# An Antibody Fv Against a Helical Patch of Thioredoxin

A phenylalanine projects from a helix of the thioredoxin from a candidate division WOR-3 bacterium, flanked by nonpolar side chains and acidic residues. This patch was the site addressed by a designed antibody Fv.

Target sequence: MILYLFGNQNCDICKKILEKLRYYKENFNKDIEIIYFDTETPDGMAEACFYDVWDIPQVILMKDGKIIKRWQKTAPTFEELNQLWKS

Starting Fv: VH: EVQLLESGGGLVQPGGSLRLSCAASGISFSDKGFTYWVRQAPGKGLEWIGSIVGGSKSFTYYADSAKGRFTISRDNSKNTLYLQMNSLRAEDTAVYYCARFPGVGGKRFELWGQGTLVTVSS VL: DIQMTQSPSSLSASVGDRVTITCQASESINPARLAWYQQKPGKAPKLLIYRADNLESGVPSRFSGSGSGTDFTLTISSLQPEDFATYYCQQWSTSSPLRITFGGGTKVEIK

Every structure described here, and every rise or fall in binding, was computed rather than measured. Numbering is sequential along each chain and follows no antibody scheme. Binder residues carry the prefix VH or VL, and unprefixed residues belong to the target.

In the starting model, VH Phe101, VH Val104 and VL Trp92 surrounded the target's Phe50. VH Lys57, VL Arg33 and VH Arg108 formed salt bridges with Glu40, Glu47 and Asp52, respectively. Each variant was built on and compared with the baseline, the best design up to that point.

## The helix and its acidic border

Predicted binding by the VH K32M + VH F59K + VH G105Q + VL W92F variant trailed that of the starting design by a wide margin. VH Lys32 had rested against Met45 and Trp54, VH Phe59 against Thr41, Pro42 and Met45, and VL Trp92 against Ala46, Glu47 and Phe50. Reducing this aromatic cover may have been costly, but the variant could not be placed reliably. It was set aside.

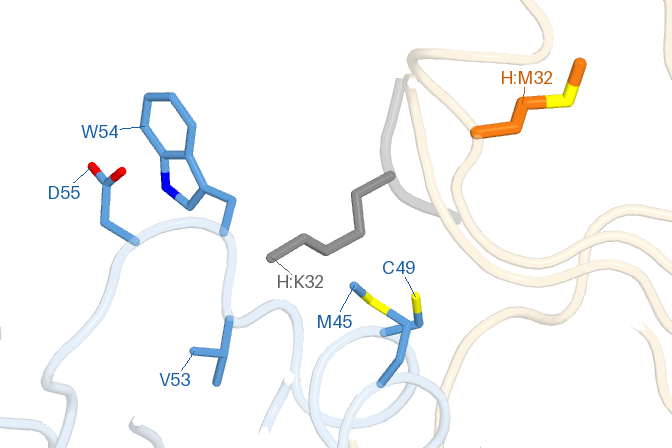
VH K32M, overlaid on the baseline pose near Met45, Cys49 and Trp54, with the old side chain gray, the new one orange and target residues blue. Dashes in these pictures mark polar contacts in a single prediction; the text goes by what most predictions agree on, which may be fewer bonds.

Once VH K57S + VH G105Q + VH R108Y + VL R33L was introduced, the modelled interaction weakened, and the baseline stood. Neutral side chains had replaced cationic partners of Glu40, Asp52 and Glu47. A poorer charge match was a plausible cause, although no dependable structure emerged.

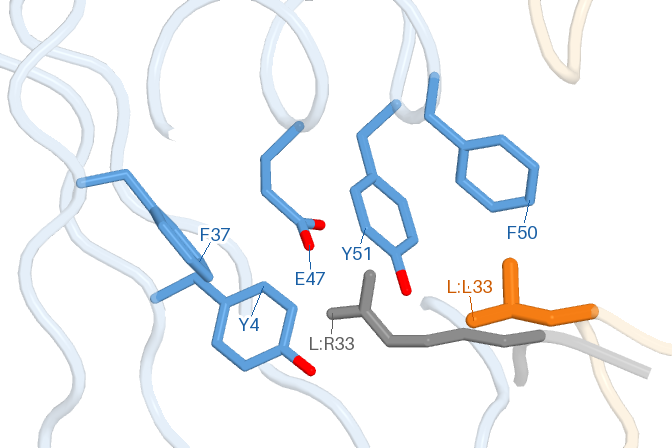
VL R33L beside the target's Glu47, Phe50 and Tyr51.

In comparison to the baseline, the binder carrying VH V53L + VH F101R + VH G103P + VL N30D showed a gain in predicted affinity and became the new baseline. VH Leu53 covered Met45, Ala46 and Cys49 as valine had, perhaps more snugly with its extra carbon. VH Arg101 gave up the phenylalanine's packing against Phe50, which VL Ala32 now touched. VH Pro103 had no consistent contact, VL Asp30 only grazed Tyr51 and Gly65, and hydrogen bonds to Trp54 and Asp43 lapsed elsewhere. The contacts did not readily explain the gain.

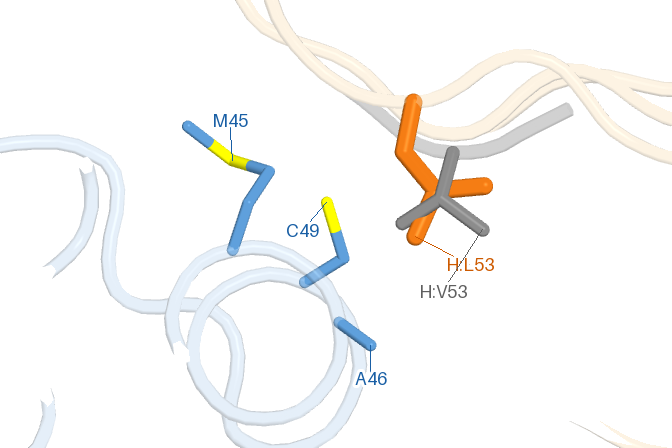
VH V53L beside the target's Met45, Ala46 and Cys49.

## Around Asp52

Carrying VL R51W, the binder was predicted to attach more firmly, and the mutation was kept. VL Arg51 had paired with Asp52 and leaned on Ile67, but it also lay near the like charge of Arg70. The tryptophan, in CDR-L2, spread across Phe50, Tyr51, Asp52 and Ile67 and hydrogen-bonded to the Phe50 backbone. Broader packing and relief from repulsion probably outweighed the lost salt bridge.

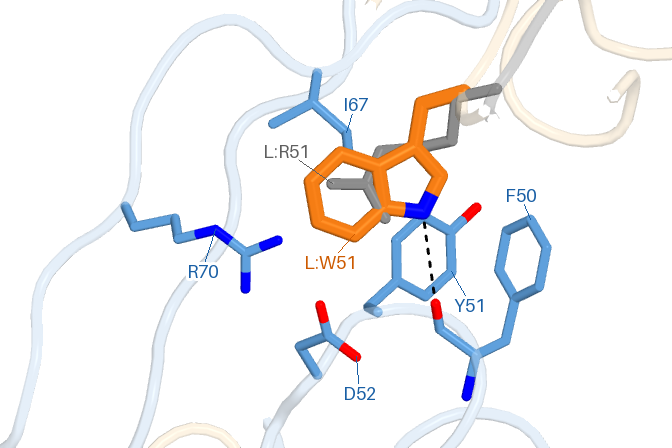
VL R51W among the target's Phe50, Tyr51, Asp52, Ile67 and Arg70.

As a result of VH R108S, computed affinity decreased sharply, so arginine stayed. From CDR-H3, VH Arg108 had lain against Asp52 and formed a salt bridge with it, whereas serine offered only a hydrogen bond. VL Trp51 also lost its bond to the Phe50 backbone, and VH Arg101 lost a bond it had by then formed to the Cys49 backbone. The long cationic side chain apparently both matched the aspartate and steadied neighbouring contacts.

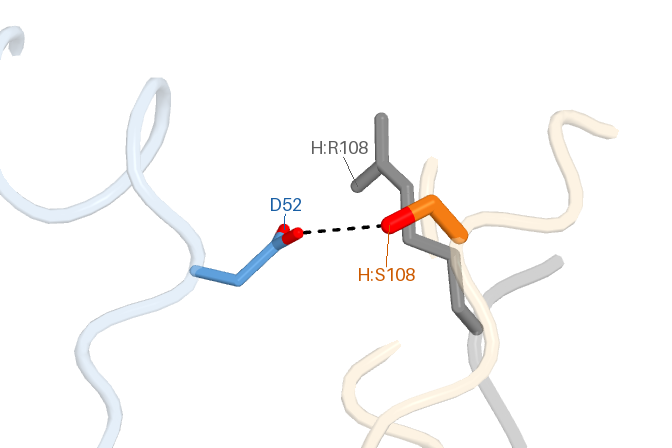
VH R108S beside the target's Asp52.

## The rim from Glu40 to Gly65

Modelled binding by the VH L53R + VH K57R + VL R33S + VL T94N variant fell far behind that of the baseline, which was retained. The mutations put a charge where VH Leu53 had met a nonpolar surface and removed the salt bridge from VL Arg33 to Glu47. They also altered the partner of Glu40 and the threonine that hydrogen-bonded to Glu47. With no trustworthy pose, these possible costs remained conjecture.

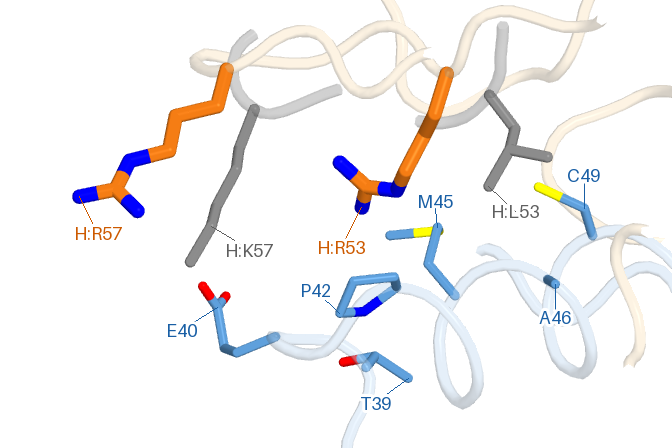
VH L53R + VH K57R, overlaid on the baseline pose near Glu40, Met45, Ala46 and Cys49.

Once VH K32T + VH R101Y + VH R108Y + VL A32H was introduced, the predicted interaction weakened greatly, and the variant was dropped. In the baseline, VH Arg101 and VH Arg108 paired with Asp52, VH Lys32 lay on Trp54, and the VL Ala32 backbone hydrogen-bonded to that of Gly65. Tyrosine could not supply the missing charge, and histidine may have crowded the close backbone approach, though the new geometry was unresolved.

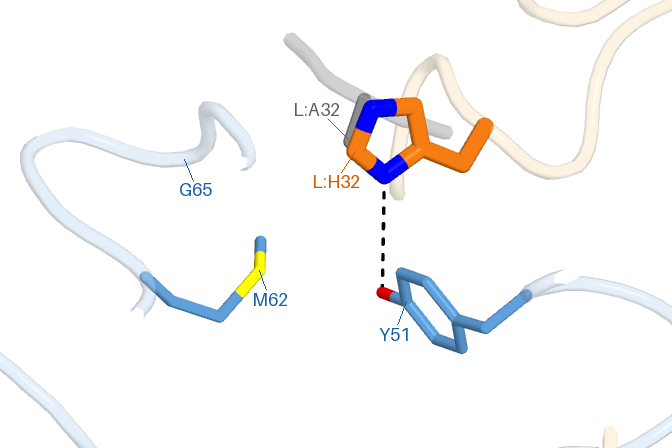
VL A32H beside the target's Tyr51, Met62 and Gly65.

Relative to the baseline, the binder carrying VH K57R + VH R101T showed a loss of computed affinity and was not kept. VH Lys57 had engaged both the carboxylate and the backbone of Glu40, which arginine scarcely reached despite its identical charge. VH Thr101 merely brushed Trp54, presumably too short to replace the arginine's bonds to Cys49 and Asp52. Either mutation could have been responsible.

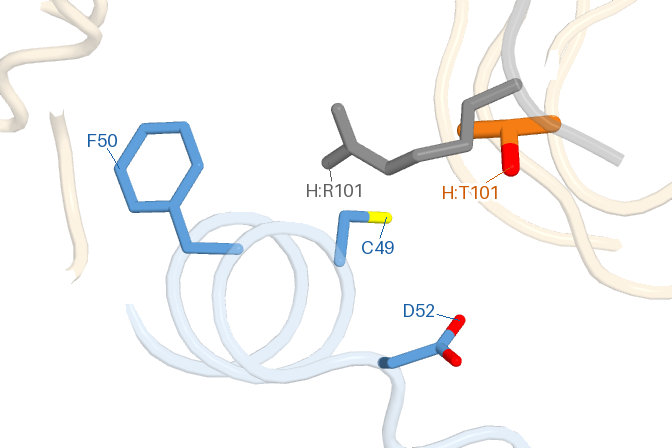
VH R101T beside the target's Cys49, Phe50 and Asp52.

Carrying VH P103G + VL R33Y + VL W51R + VL I100L, the binder was expected to attach far less firmly, leaving the baseline unchanged. VH Pro103 had by now settled against Trp54, and VL Arg33 engaged Glu47 and Phe50, while VL Ile100 had no regular contact. No reliable complex was obtained, but undoing the favorable tryptophan at VL position 51 probably contributed.

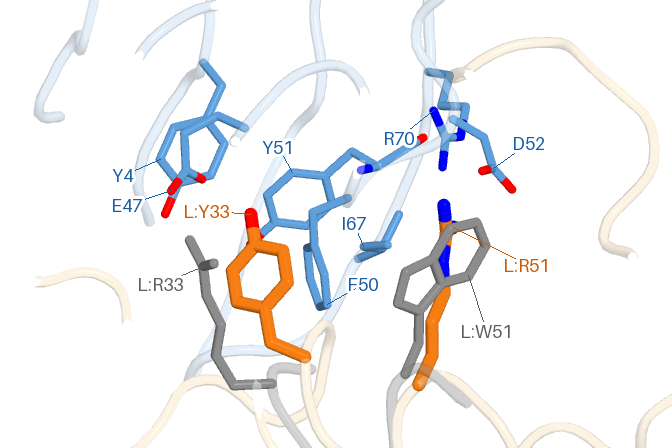
VL W51R + VL R33Y, overlaid on the baseline pose near Glu47, Phe50, Asp52 and Arg70.

## The surroundings of Phe50

As a result of VH G33S + VL W92Y, predicted affinity increased, and both mutations entered the baseline. VL Tyr92, in CDR-L3, kept an aromatic ring against Phe50 and added a hydrogen bond to Glu47, a combination suited to a nonpolar group beside a carboxylate. VH Ser33, like glycine, only skimmed Cys49 and Trp54. Elsewhere VH Phe34 met Phe50, VL Ala32 met Tyr51 and VL Thr94 met Asp43, while VH Lys57 released Glu40 and VH Leu53 left Met45. The tyrosine offered the more visible explanation, but it was not tested alone.

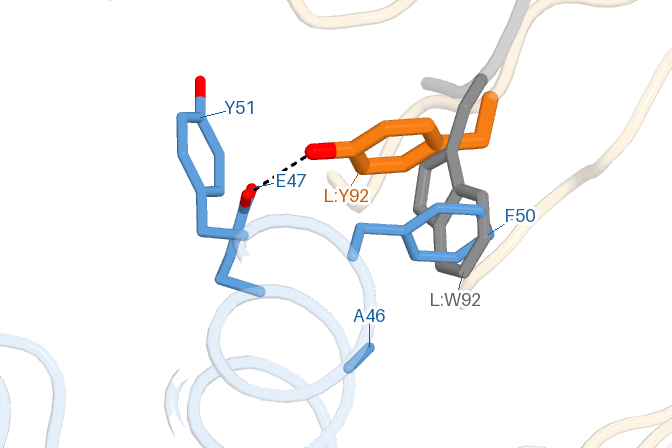
VL W92Y beside the target's Ala46, Glu47, Phe50 and Tyr51.

Computed binding by the VH G55I + VL I100L variant trailed far behind the baseline, and neither mutation was retained. VH Ile55 reached Met45 where glycine had made no lasting contact, but VL Leu100 lost the packing against Phe50 that isoleucine had acquired. The binder shifted, and VH Phe59 parted from Glu40 and Met45. Added bulk or altered branching may have disturbed the overall fit.

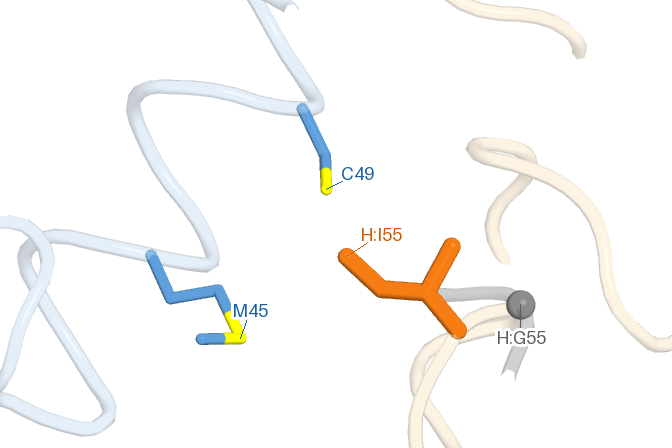
VH G55I near Met45 and Cys49, with the baseline binder overlaid on the new pose.

Once VH F34Q + VH F59V + VL W51V + VL Y92F was introduced, the modelled interaction weakened markedly, and the baseline stood. In a shifted pose, VH Val59 retained only Pro42 from the stretch that phenylalanine had covered. VL Val51 touched Lys66 in place of the tryptophan's broad contacts, and VL Phe92 stayed on Phe50 but lacked the hydroxyl for Glu47. VH Gln34 still touched Phe50 and added a bond to the Cys49 backbone, apparently too little compensation.

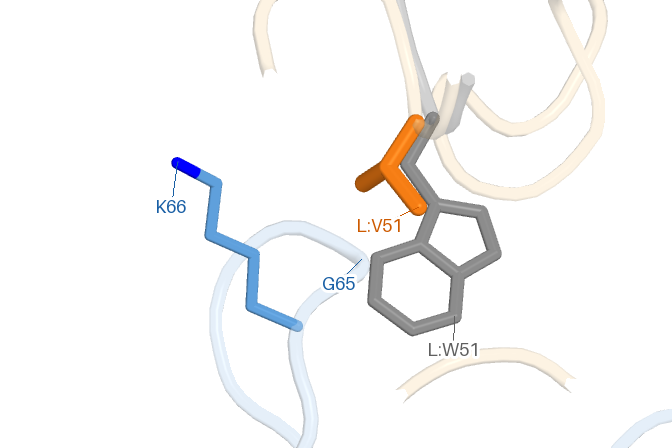
VL W51V near Gly65 and Lys66, with the baseline binder overlaid on the new pose.

In comparison to the baseline, the binder carrying VH F34L showed a large loss of predicted affinity and was discarded. The leucine, in CDR-H1, rested on Cys49 instead of Phe50, and VL Ile100 also lost touch with Phe50. Hydrophobicity alone seemed insufficient here, and the ring's size and shape probably helped to enclose the target's phenylalanine.

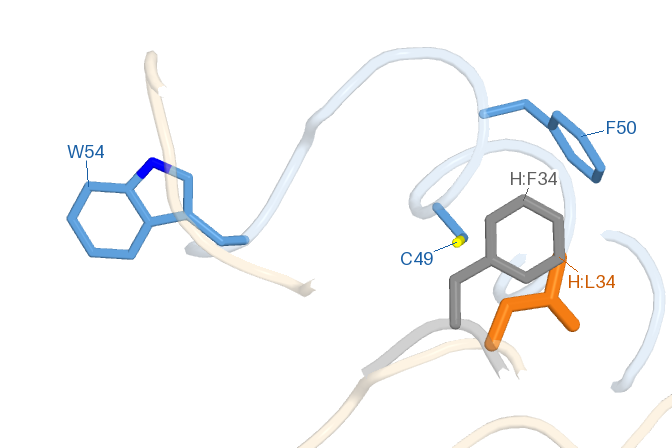
VH F34L beside the target's Cys49, Phe50 and Trp54.

Carrying VH F34L + VH F109R, the binder was predicted to attach less firmly than the baseline, which remained in place. VH Arg109 formed a salt bridge with Asp52, where phenylalanine had made no sustained contact. VH Leu34 and VH Arg101 now each lay against Cys49 and Phe50. The deficit was smaller than with VH F34L alone, suggesting partial compensation by the new arginine.

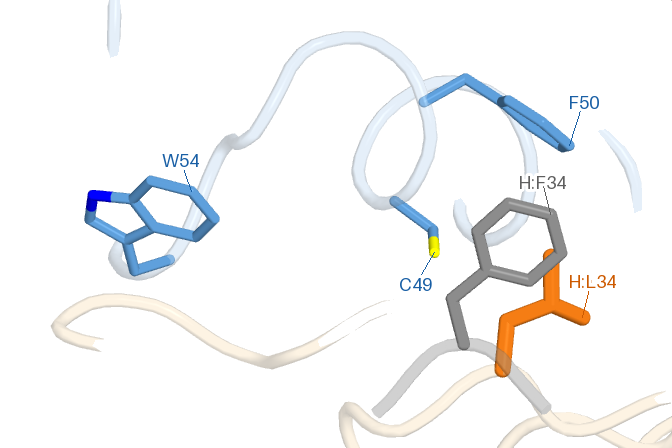
VH F34L in the double variant, with the target's Cys49, Phe50 and Trp54.

## The Pro42 end of the helix

As a result of VH F59W + VL A32P, computed affinity decreased steeply, and the pair was rejected. VH Phe59, in CDR-H2, had covered Glu40, Thr41, Pro42 and Met45, where tryptophan may have been too bulky. VL Ala32 had touched Tyr51 and bonded backbone to backbone with Gly65, an arrangement that proline, rigid and lacking an amide hydrogen, could disrupt. The variant's pose was too uncertain to test either idea.

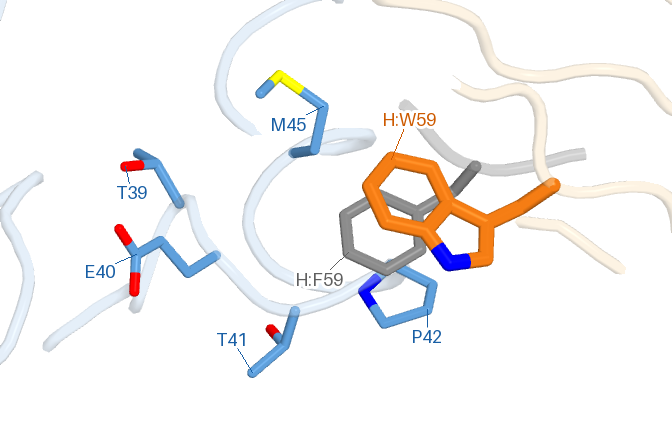
VH F59W beside the target's Glu40, Thr41, Pro42 and Met45.

Predicted binding by the VH L53M + VH F59I + VH R108Y + VL S96T variant fell far short of the baseline, so it too was set aside. The mutations reshaped the packing along the helix, altered the serine bonded to Asp43 and removed a charge facing Asp52. No credible pose resulted, but the earlier VH R108S result made the lost arginine a likely contributor.

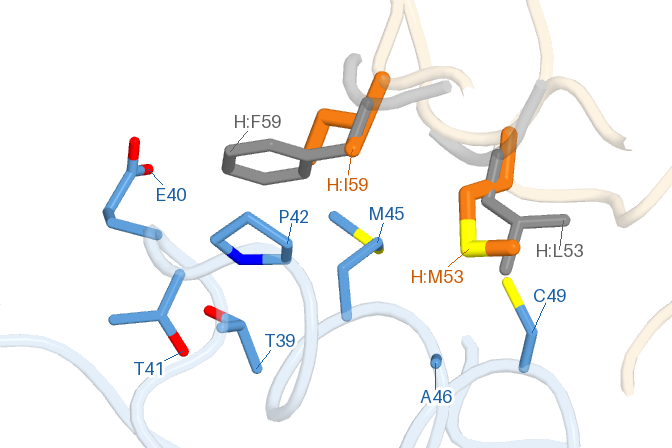
VH F59I + VH L53M beside the target's Pro42, Met45, Ala46 and Cys49.

Once VH K32E + VH S33E + VH L53R + VH F59S was introduced, the computed interaction weakened severely, and the baseline was kept. Glutamates at positions near Trp54 added negative charge opposite an already acidic site. Arginine replaced the leucine on Ala46 and Cys49, and serine removed the ring over Pro42 and Met45. Each was a plausible liability, although the complex could not be modelled with confidence.

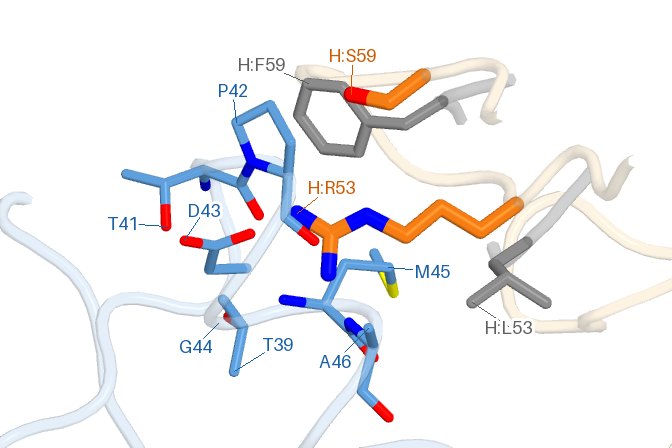
VH L53R + VH F59S, overlaid on the baseline pose near Thr41, Pro42, Met45 and Ala46.

## The interface as a whole

The best design carried VH G33S + VH V53L + VH F101R + VH G103P + VL N30D + VL R51W + VL W92Y. Its interface was modelled with confidence, and its predicted binding far surpassed that of the starting Fv.

Final Fv: VH: EVQLLESGGGLVQPGGSLRLSCAASGISFSDKSFTYWVRQAPGKGLEWIGSILGGSKSFTYYADSAKGRFTISRDNSKNTLYLQMNSLRAEDTAVYYCARRPPVGGKRFELWGQGTLVTVSS VL: DIQMTQSPSSLSASVGDRVTITCQASESIDPARLAWYQQKPGKAPKLLIYWADNLESGVPSRFSGSGSGTDFTLTISSLQPEDFATYYCQQYSTSSPLRITFGGGTKVEIK

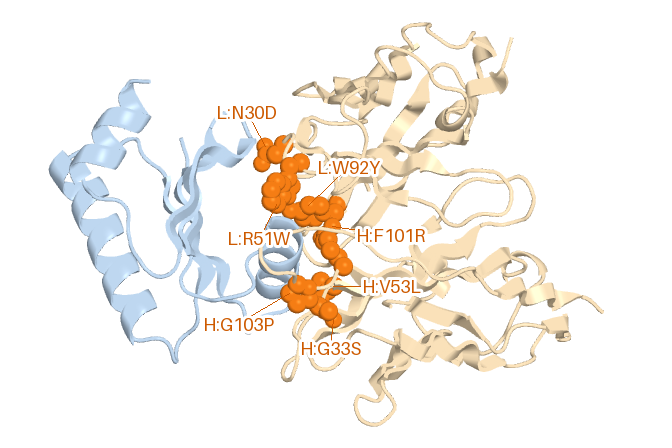
The final complex, with the target pale blue, the binder pale orange and side chains that differ from the start as orange spheres.

The predictions favored a nonpolar enclosure for Phe50, built from VH Phe34, VL Tyr92, VL Leu98 and VL Ile100, with VH Leu53 and VH Phe59 extending the cover along the helix. Around it, they favored cationic or hydrogen-bonding partners for the acids: VH Arg108 for Asp52, VL Ser96 for Asp43, and VL Arg33, VL Tyr92 and VL Thr94 for Glu47.

Single mutations gave the firmest evidence, supporting phenylalanine over leucine at VH 34, arginine over serine at VH 108, and tryptophan over arginine at VL 51, near the target's Arg70. Less certainly, because the mutations came in groups, the predictions argued against charge at VH 53, bulk at VH 55, replacement of VH Phe59 or VL Ala32, and removal of the arginines at VH 101 and VL 33.